Designing a minibinder against a response regulator transcription factor

The target is a response regulator transcription factor from Betaproteobacteria.

Target sequence: MLPHRPLPKPLVCVVDDDEMVRTSLHMLLEVLDMRVSTYASGAAFLDDPFAQDCDVLILDVRMPGLSGLQVQQLLNERHSEVPILFISGHGDIPMAVRAMRAGALDFLQKPFNDQVLIDWIHSAIARREAARRHAAEAAEFRGRLESLTTREREVLDAVMAGKANKVIAADFGISLKTIEQHRGRVMAKLGVRKVADVFRHMQLLEGPASGSSPGDSTAAPGSAH

Starting binder sequence: MEEASEALRRKELDYFERHGPPPPGMKIPYDVIDRAAGITDPEIQRRFRERLARALGRPELAN

Backbone model:
Amino acid sequence: MLPHRPLPKPLVCVVDDDEMVRTSLHMLLEVLDMRVSTYASGAAFLDDPFAQDCDVLILDVRMPGLSGLQVQQLLNERHSEVPILFISGHGDIPMAVRAMRAGALDFLQKPFNDQVLIDWIHSAIARREAARRHAAEAAEFRGRLESLTTREREVLDAVMAGKANKVIAADFGISLKTIEQHRGRVMAKLGVRKVADVFRHMQLLEGPASGSSPGDSTAAPGSAH
Amino acid sequence: MEEASEALRRKELDYFERHGPPPPGMKIPYDVIDRAAGITDPEIQRRFRERLARALGRPELAN
């Protein structure tokens, strides 16, 4: 017996005009302990406000009425971050390429392998959970920064600039012991033990890209602990 | 093993009780479901497929 980890039940939305596709996926995904909502048209999906919060959208490329690309375009205009996995017929590959350029997660050609679909769903869920954790960590650290007094923020800035405690004390006109106490309170309020941790958390506020804050680019991470 | 197999069988039966039997031509992807449940013994796999097919009155579902 394999232990099943307790996981939140993901919601998967399936939009396809083919009843056999909807029925087959509904059975498979529910048996695998996912919540599933199916829609026979893009309009039906777009009209359901609860569907917009699904964790993964499985979207057929060619459908009567709104095509899969048109659904994707409308979701992009609404700034939806729902990951989209397209399912495409054999002659739909140019449309699938356009979908990928517009931000779709991936695509599968019909007929598709059920296990490949399941693996992609799990991967999309994992990426979305990691993004949520990243955002939650950034929000938590931002709150801790906002809890600093003005003086504490000045001390933090000097530490981030790489100044030794003796230099900070001289700059502020206070004792070395007092700077050590301020630094200790700053690190405690930020919930970190090392200056390197502060730099790492600051990167969370800039996002996952390598777009570091420009500012004084000569600020090396201080090793003052 | 038998507890995971019983839980899987119950989920499959519960699904079909709630939604009706599978439409003609639909195949149950047992390989995907067994893999998710960690069931690797071919005899256990075959026995539960036969039980499901019998419970639904559809012997072709055991394939």

All structures and outcomes described here are computed predictions, and none has been measured in an experiment.

Trial 1. Is the variant with K to F at position 11 of the binder worth synthesizing if the goal is tighter binding?

Result: No, it is predicted to bind worse than the starting design. The substitution replaces a flexible, positively charged side chain in the binder's first helix with an aromatic ring. Neither version can be placed reliably on the target, so contacts cannot explain the difference. The starting design stays.

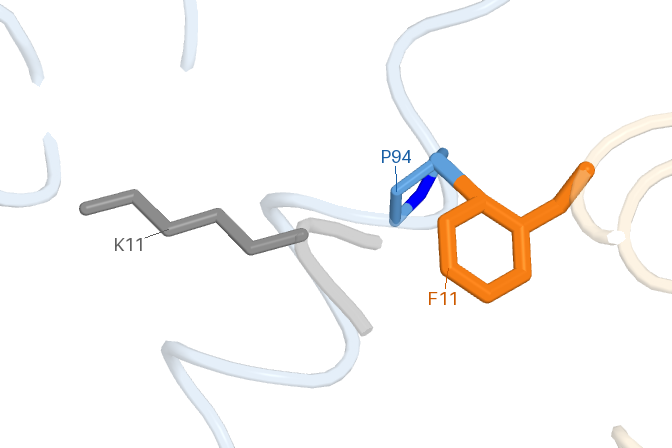
K to F at binder position 11 near target P94, with the binders superimposed, the old side chain gray, the new one orange and the target blue. Here and below, any dashes link polar atoms that lie close in one sampled model; the text counts only contacts that most of the models share.

Trial 2. Say we engineer H to K at position 19 into the binder. Gain, loss, or no real change in binding?

Result: A predicted loss. A polar ring in the first helix gives way to a long, charged chain. The binding arrangement is uncertain both before and after, which leaves the cause unknown, and the binder keeps H19.

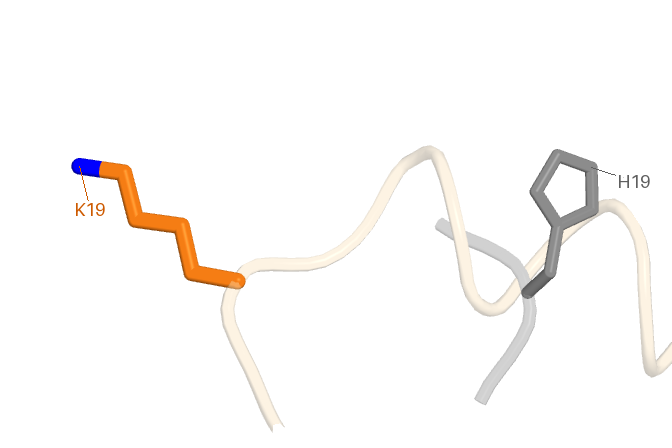
H to K at binder position 19, with the binders superimposed and no target residue close enough to be drawn.

Trial 3. Does E to Q at position 12 weaken or strengthen the binder's grip on the target?

Result: It strengthens the predicted grip. The binder now settles into a credible arrangement, with Q12 of its first helix resting against target V31. Glutamine is about the size of glutamate but uncharged, which probably makes it easier to hold beside a nonpolar valine. This variant becomes the best design so far.

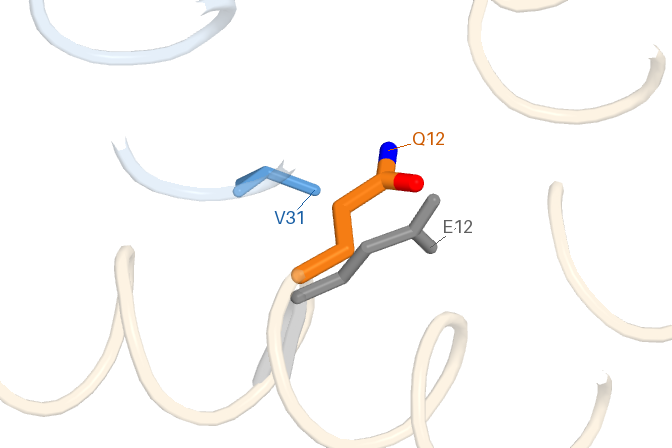
E to Q at binder position 12, shown with target V31.

Trial 4. If we introduce M to F at position 26, does binding go down?

Result: No, predicted binding holds about steady. Binder M26 sits in the loop between the first and second helices and lies against target M20, T23, S24 and M27. Phenylalanine touches the same residues, suggesting that either large hydrophobic side chain can cover this patch. With no clear gain, M26 stays.

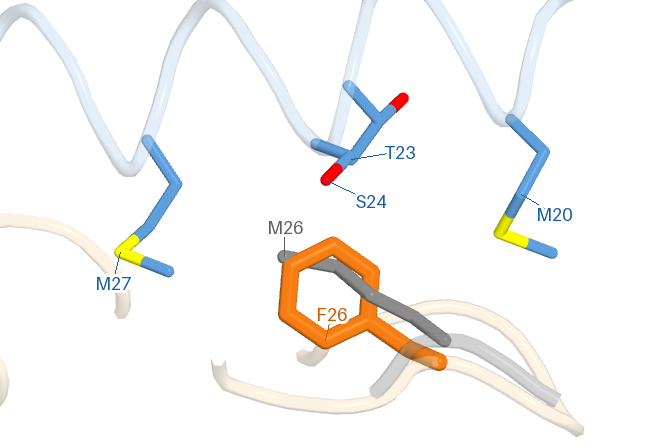
M to F at binder position 26, shown with target M20, T23, S24 and M27.

Trial 5. For tighter binding, is the variant with P to M at position 29 worth making?

Result: No, it is expected to bind worse. P29, in the binder's loop, nestles against target L28 and D114, whereas the methionine variant has no dependable placement. Proline's ring restricts the backbone, so it may hold the loop in a shape that a flexible side chain cannot maintain. P29 is retained.

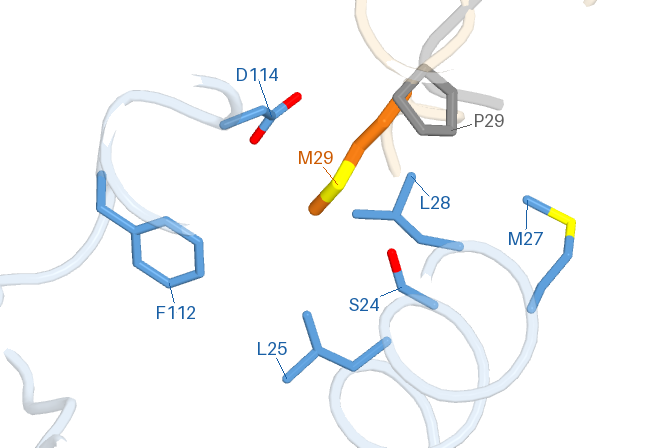
P to M at binder position 29, shown with target S24, L25, M27, L28, F112 and D114.

Trial 6. Suppose we put Y to Q at position 15 into the binder. Is that a gain, a loss, or no real change?

Result: A large predicted loss. Y15, on the binder's first helix, hydrogen bonds to target H26 and lies across target H26, M27, E30 and V31. With glutamine, the binder no longer has a well-defined position. Glutamine can form hydrogen bonds too, so the likely missing ingredient is the broad surface and reach of the aromatic ring. Y15 stays.

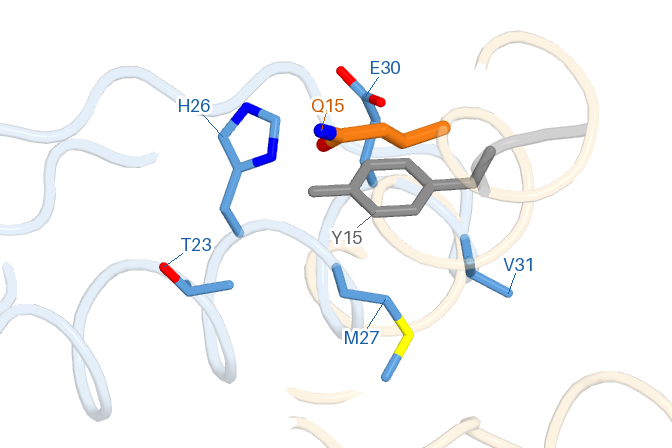
Y to Q at binder position 15, with the binders superimposed beside target T23, H26, M27, E30 and V31.

Trial 7. Would V to H at position 32 loosen or tighten the binder's hold?

Result: It greatly loosens the modelled hold. V32, on the binder's second helix, touches target L28, D114 and Q115, and the histidine variant cannot be positioned with confidence. A larger, more polar ring may fit poorly where a compact hydrophobic side chain sits. The substitution is dropped.

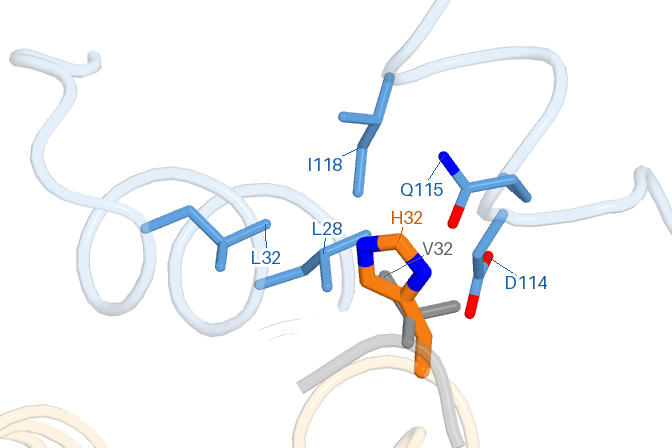
V to H at binder position 32, shown with target L28, L32, D114, Q115 and I118.

Trial 8. If we make the substitution I to L at position 33, does binding drop?

Result: No, predicted binding goes up. In the binder's second helix, I33 touches target V31, while its replacement touches target L32. The two side chains are equal in size and both hydrophobic, but leucine branches farther from the backbone, a shape that may better suit this nonpolar surface and the helix itself. The best design so far now carries Q12 and L33.

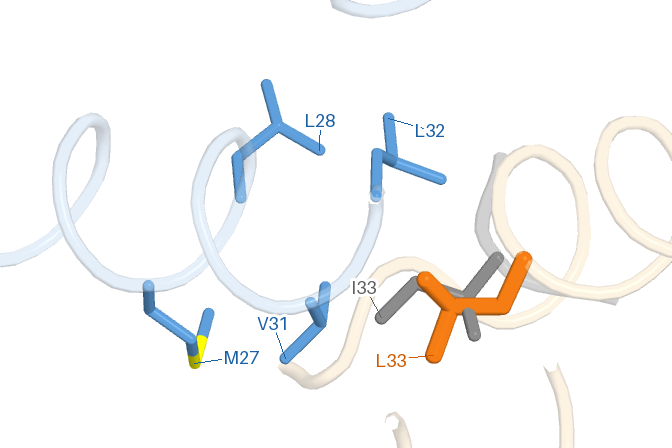
I to L at binder position 33, shown with target M27, L28, V31 and L32.

Trial 9. Is Y to T at position 15 worth synthesizing in pursuit of a tighter binder?

Result: No, it is predicted to bind far worse. The binder gives up the tyrosine that hydrogen bonds to target H26 and also covers target M27, E30 and V31, and no reliable complex emerges. Threonine has a hydroxyl group but is probably much too short to span that surface. As with glutamine, polarity alone seems no substitute for the ring, and Y15 remains.

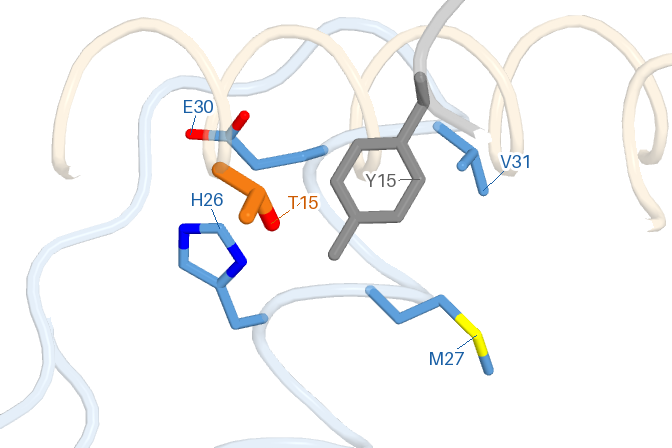
Y to T at binder position 15, with the binders superimposed beside target H26, M27, E30 and V31.

Trial 10. Say we build in Q to I at position 12. Gain, loss, or no real change?

Result: A large predicted gain. Both side chains rest on target V31, but isoleucine is wholly nonpolar and is probably the better match for valine. Nearby contacts change as well. Binder K11 now leans on target V31 and hydrogen bonds to its backbone, and binder H19 meets target H26, while binder Y15 loses touch with V31. Some of the benefit may come from this resettling of the first helix. I12 joins L33 in the best design so far.

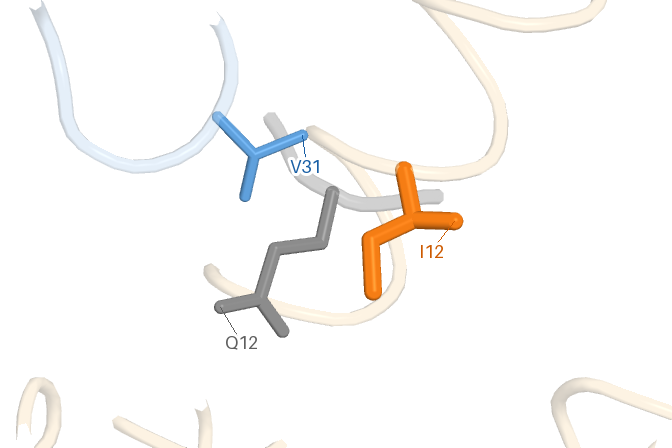
Q to I at binder position 12, with the binders superimposed beside target V31.

Trial 11. Does I to F at position 12 make the grip weaker or stronger?

Result: Weaker, by prediction. Phenylalanine keeps the contact with target V31 and also reaches target M27. Binder Y15 gains a hydrogen bond to the backbone of M27, binder R35 gains one to target Q115, and binder L33 touches target L32. However, binder K11 loses its hydrogen bond to the V31 backbone, and binder M26 leaves target M20 and S24. The bulky ring may nudge the binder out of its better fit, despite the new contacts. I12 is kept.

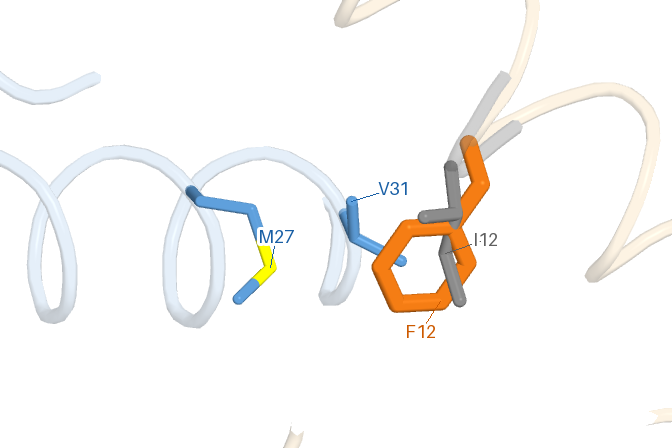
I to F at binder position 12, shown with target M27 and V31.

Trial 12. If we introduce M to F at position 26 with I12 and L33 now in the binder, does binding go down?

Result: No, computed binding is essentially unchanged. The ring again covers target M20, T23, S24 and M27, as methionine does. Binder Y15 adds a hydrogen bond to the backbone of target M27, binder P29 touches that same residue, and binder R35 hydrogen bonds to target Q115. These additions bring no clear advantage, so M26 stays.

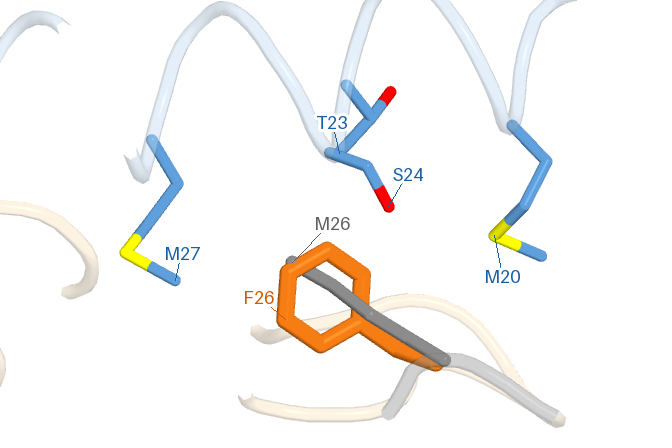
M to F at binder position 26, drawn beside target M20, T23, S24 and M27.

Trial 13. Would the variant with A to I at position 36 be worth making for tighter binding?

Result: No, it is expected to bind far worse. A36, in the binder's second helix, only grazes target L32, and isoleucine makes fuller contact with it. Binder R35 gains a hydrogen bond to target Q115, but binder K11 loses its bond to the backbone of target V31. These contacts do not readily explain so large a drop. One possibility is that a side chain branching next to the backbone fits awkwardly here. A36 is retained.

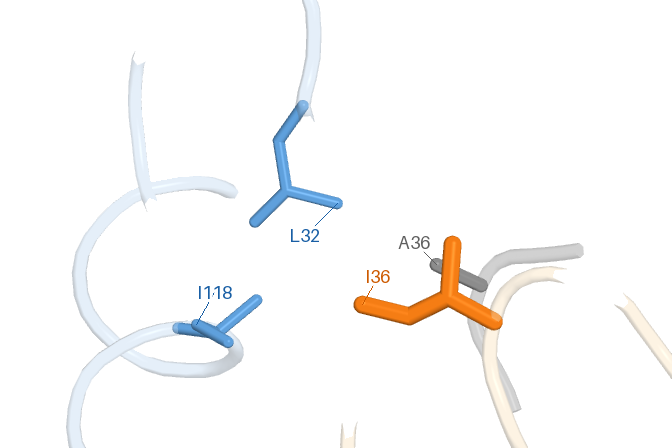
A to I at binder position 36, shown with target L32 and I118.

Trial 14. Suppose we engineer A to Q at position 36. Does that bring a gain, a loss, or no real change?

Result: No real change is predicted. Glutamine also lies against target L32, and binder V32 picks up contacts with target L28 and I118. Size alone is therefore unlikely to be isoleucine's problem, and glutamine's flexibility may let it adapt to the space. The best design so far keeps A36.

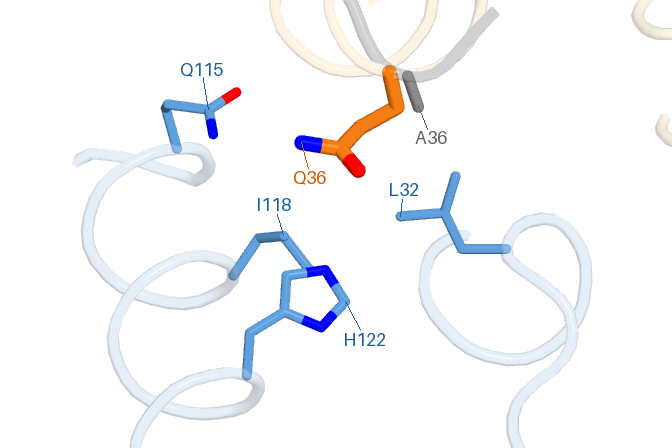
A to Q at binder position 36, shown with target L32, Q115, I118 and H122.

Trial 15. Does P to A at position 29 weaken or strengthen the binder's hold on the target?

Result: It sharply weakens the predicted hold. Proline sits against target L28 and D114, but the alanine variant has no trustworthy placement. Alanine both frees the loop's backbone and offers less surface to the target, and either effect could contribute. P29 stays.

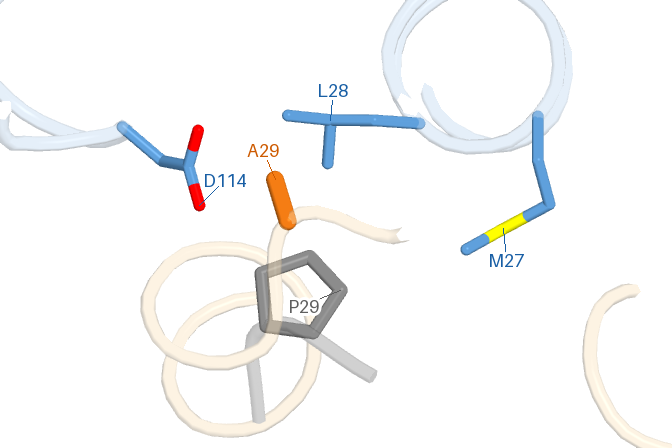
P to A at binder position 29, with the binders superimposed beside target M27, L28 and D114.

Trial 16. If we introduce P to R at position 29, does binding fall?

Result: Yes, predicted binding drops. Arginine still touches target L28 and D114, and adds a salt bridge to D114 and a hydrogen bond to target S24. Binder V32 also meets target L28, but binder M26 loses contact with target M20 and S24. The attractive charge pairing apparently fails to repay a disturbance of the loop, so proline is kept.

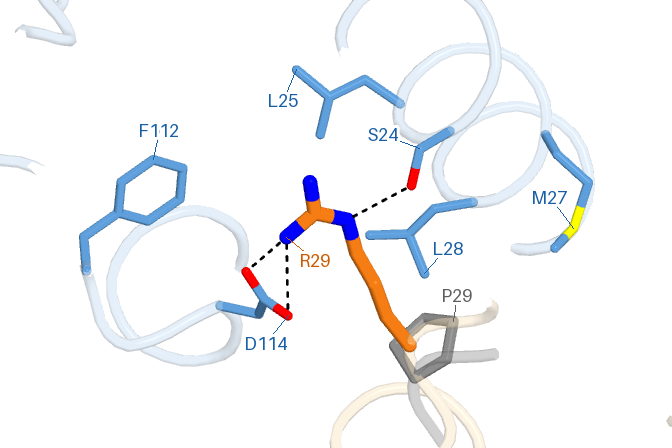
P to R at binder position 29, shown with target S24, L25, M27, L28, F112 and D114.

Trial 17. Is the variant with M to G at position 26 worth synthesizing if we want tighter binding?

Result: No, its modelled binding is far worse. Glycine has no side chain to cover target M20, T23, S24 and M27, and makes no lasting contact. Binder P23 also loses target M20, and binder K11 no longer leans on target V31, although binder Y15 gains a hydrogen bond to the backbone of target M27 and binder P29 touches that residue. An uncovered patch and a floppier loop are plausible causes. M26 remains.

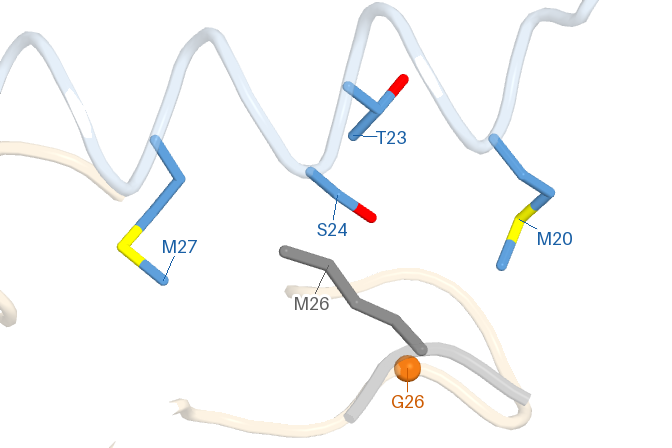
M to G at binder position 26, shown with target M20, T23, S24 and M27.

Trial 18. Say we put P to V at position 29 into the binder. Gain, loss, or no real change?

Result: A large predicted loss. Where proline meets target L28 and D114, valine makes no consistent contact, and the binder shifts on the target. Valine is nonpolar and close to proline in size, which suggests that the ring's shape and backbone restraint are what matter. The substitution is not kept.

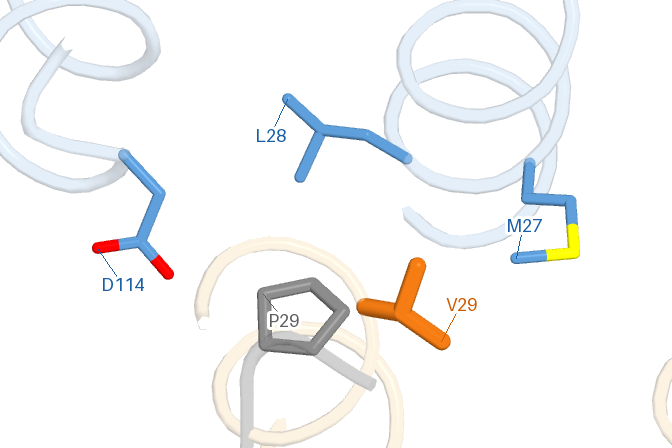
P to V at binder position 29, shown with target M27, L28 and D114.

The best design overall is the one from trial 10, which is predicted to bind far better than the start. It carries E to I at position 12, reached by way of Q, and I to L at position 33.

Final binder sequence: MEEASEALRRKILDYFERHGPPPPGMKIPYDVLDRAAGITDPEIQRRFRERLARALGRPELAN

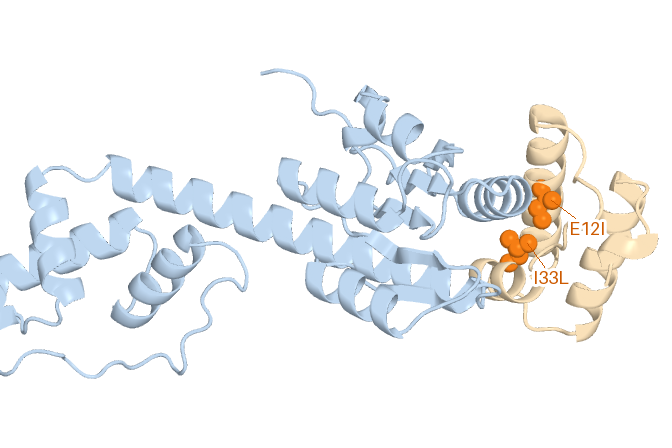
The whole final complex, with the target pale blue, the binder pale orange and the changed side chains, binder I12 and L33, as orange spheres.

The predictions favor a binder that covers the target's nonpolar M20, M27, L28 and V31, with polar contacts alongside. On the binder's first helix, position 12 does best with a medium-sized hydrophobic side chain against target V31, and position 15 with tyrosine across target H26, M27 and E30. In the final model, binder K11 hydrogen bonds to the V31 backbone and forms a salt bridge with target D33. Binder F16 touches target M27, while binder R18 and H19 meet target E30 through a salt bridge and a hydrogen bond, respectively.

In the binder's loop, the predictions favor a large hydrophobic residue, M or F, at position 26 and proline at position 29, with P23 adding contact to target M20 and T23. On the second helix they favor compact valine at position 32, near target D114 and Q115, and leucine at position 33, which in the final model lies on target L28. Binder R35 rests against target Q115, and position 36 accepts A or Q.

The choices predicted to be worth avoiding in the binder are glutamate or a bulky ring at position 12, smaller polar residues at 15, glycine at 26, replacement of proline at 29, histidine at 32 and isoleucine at 36. Against this target, the predictions reward a well-fitting shape more reliably than added contacts.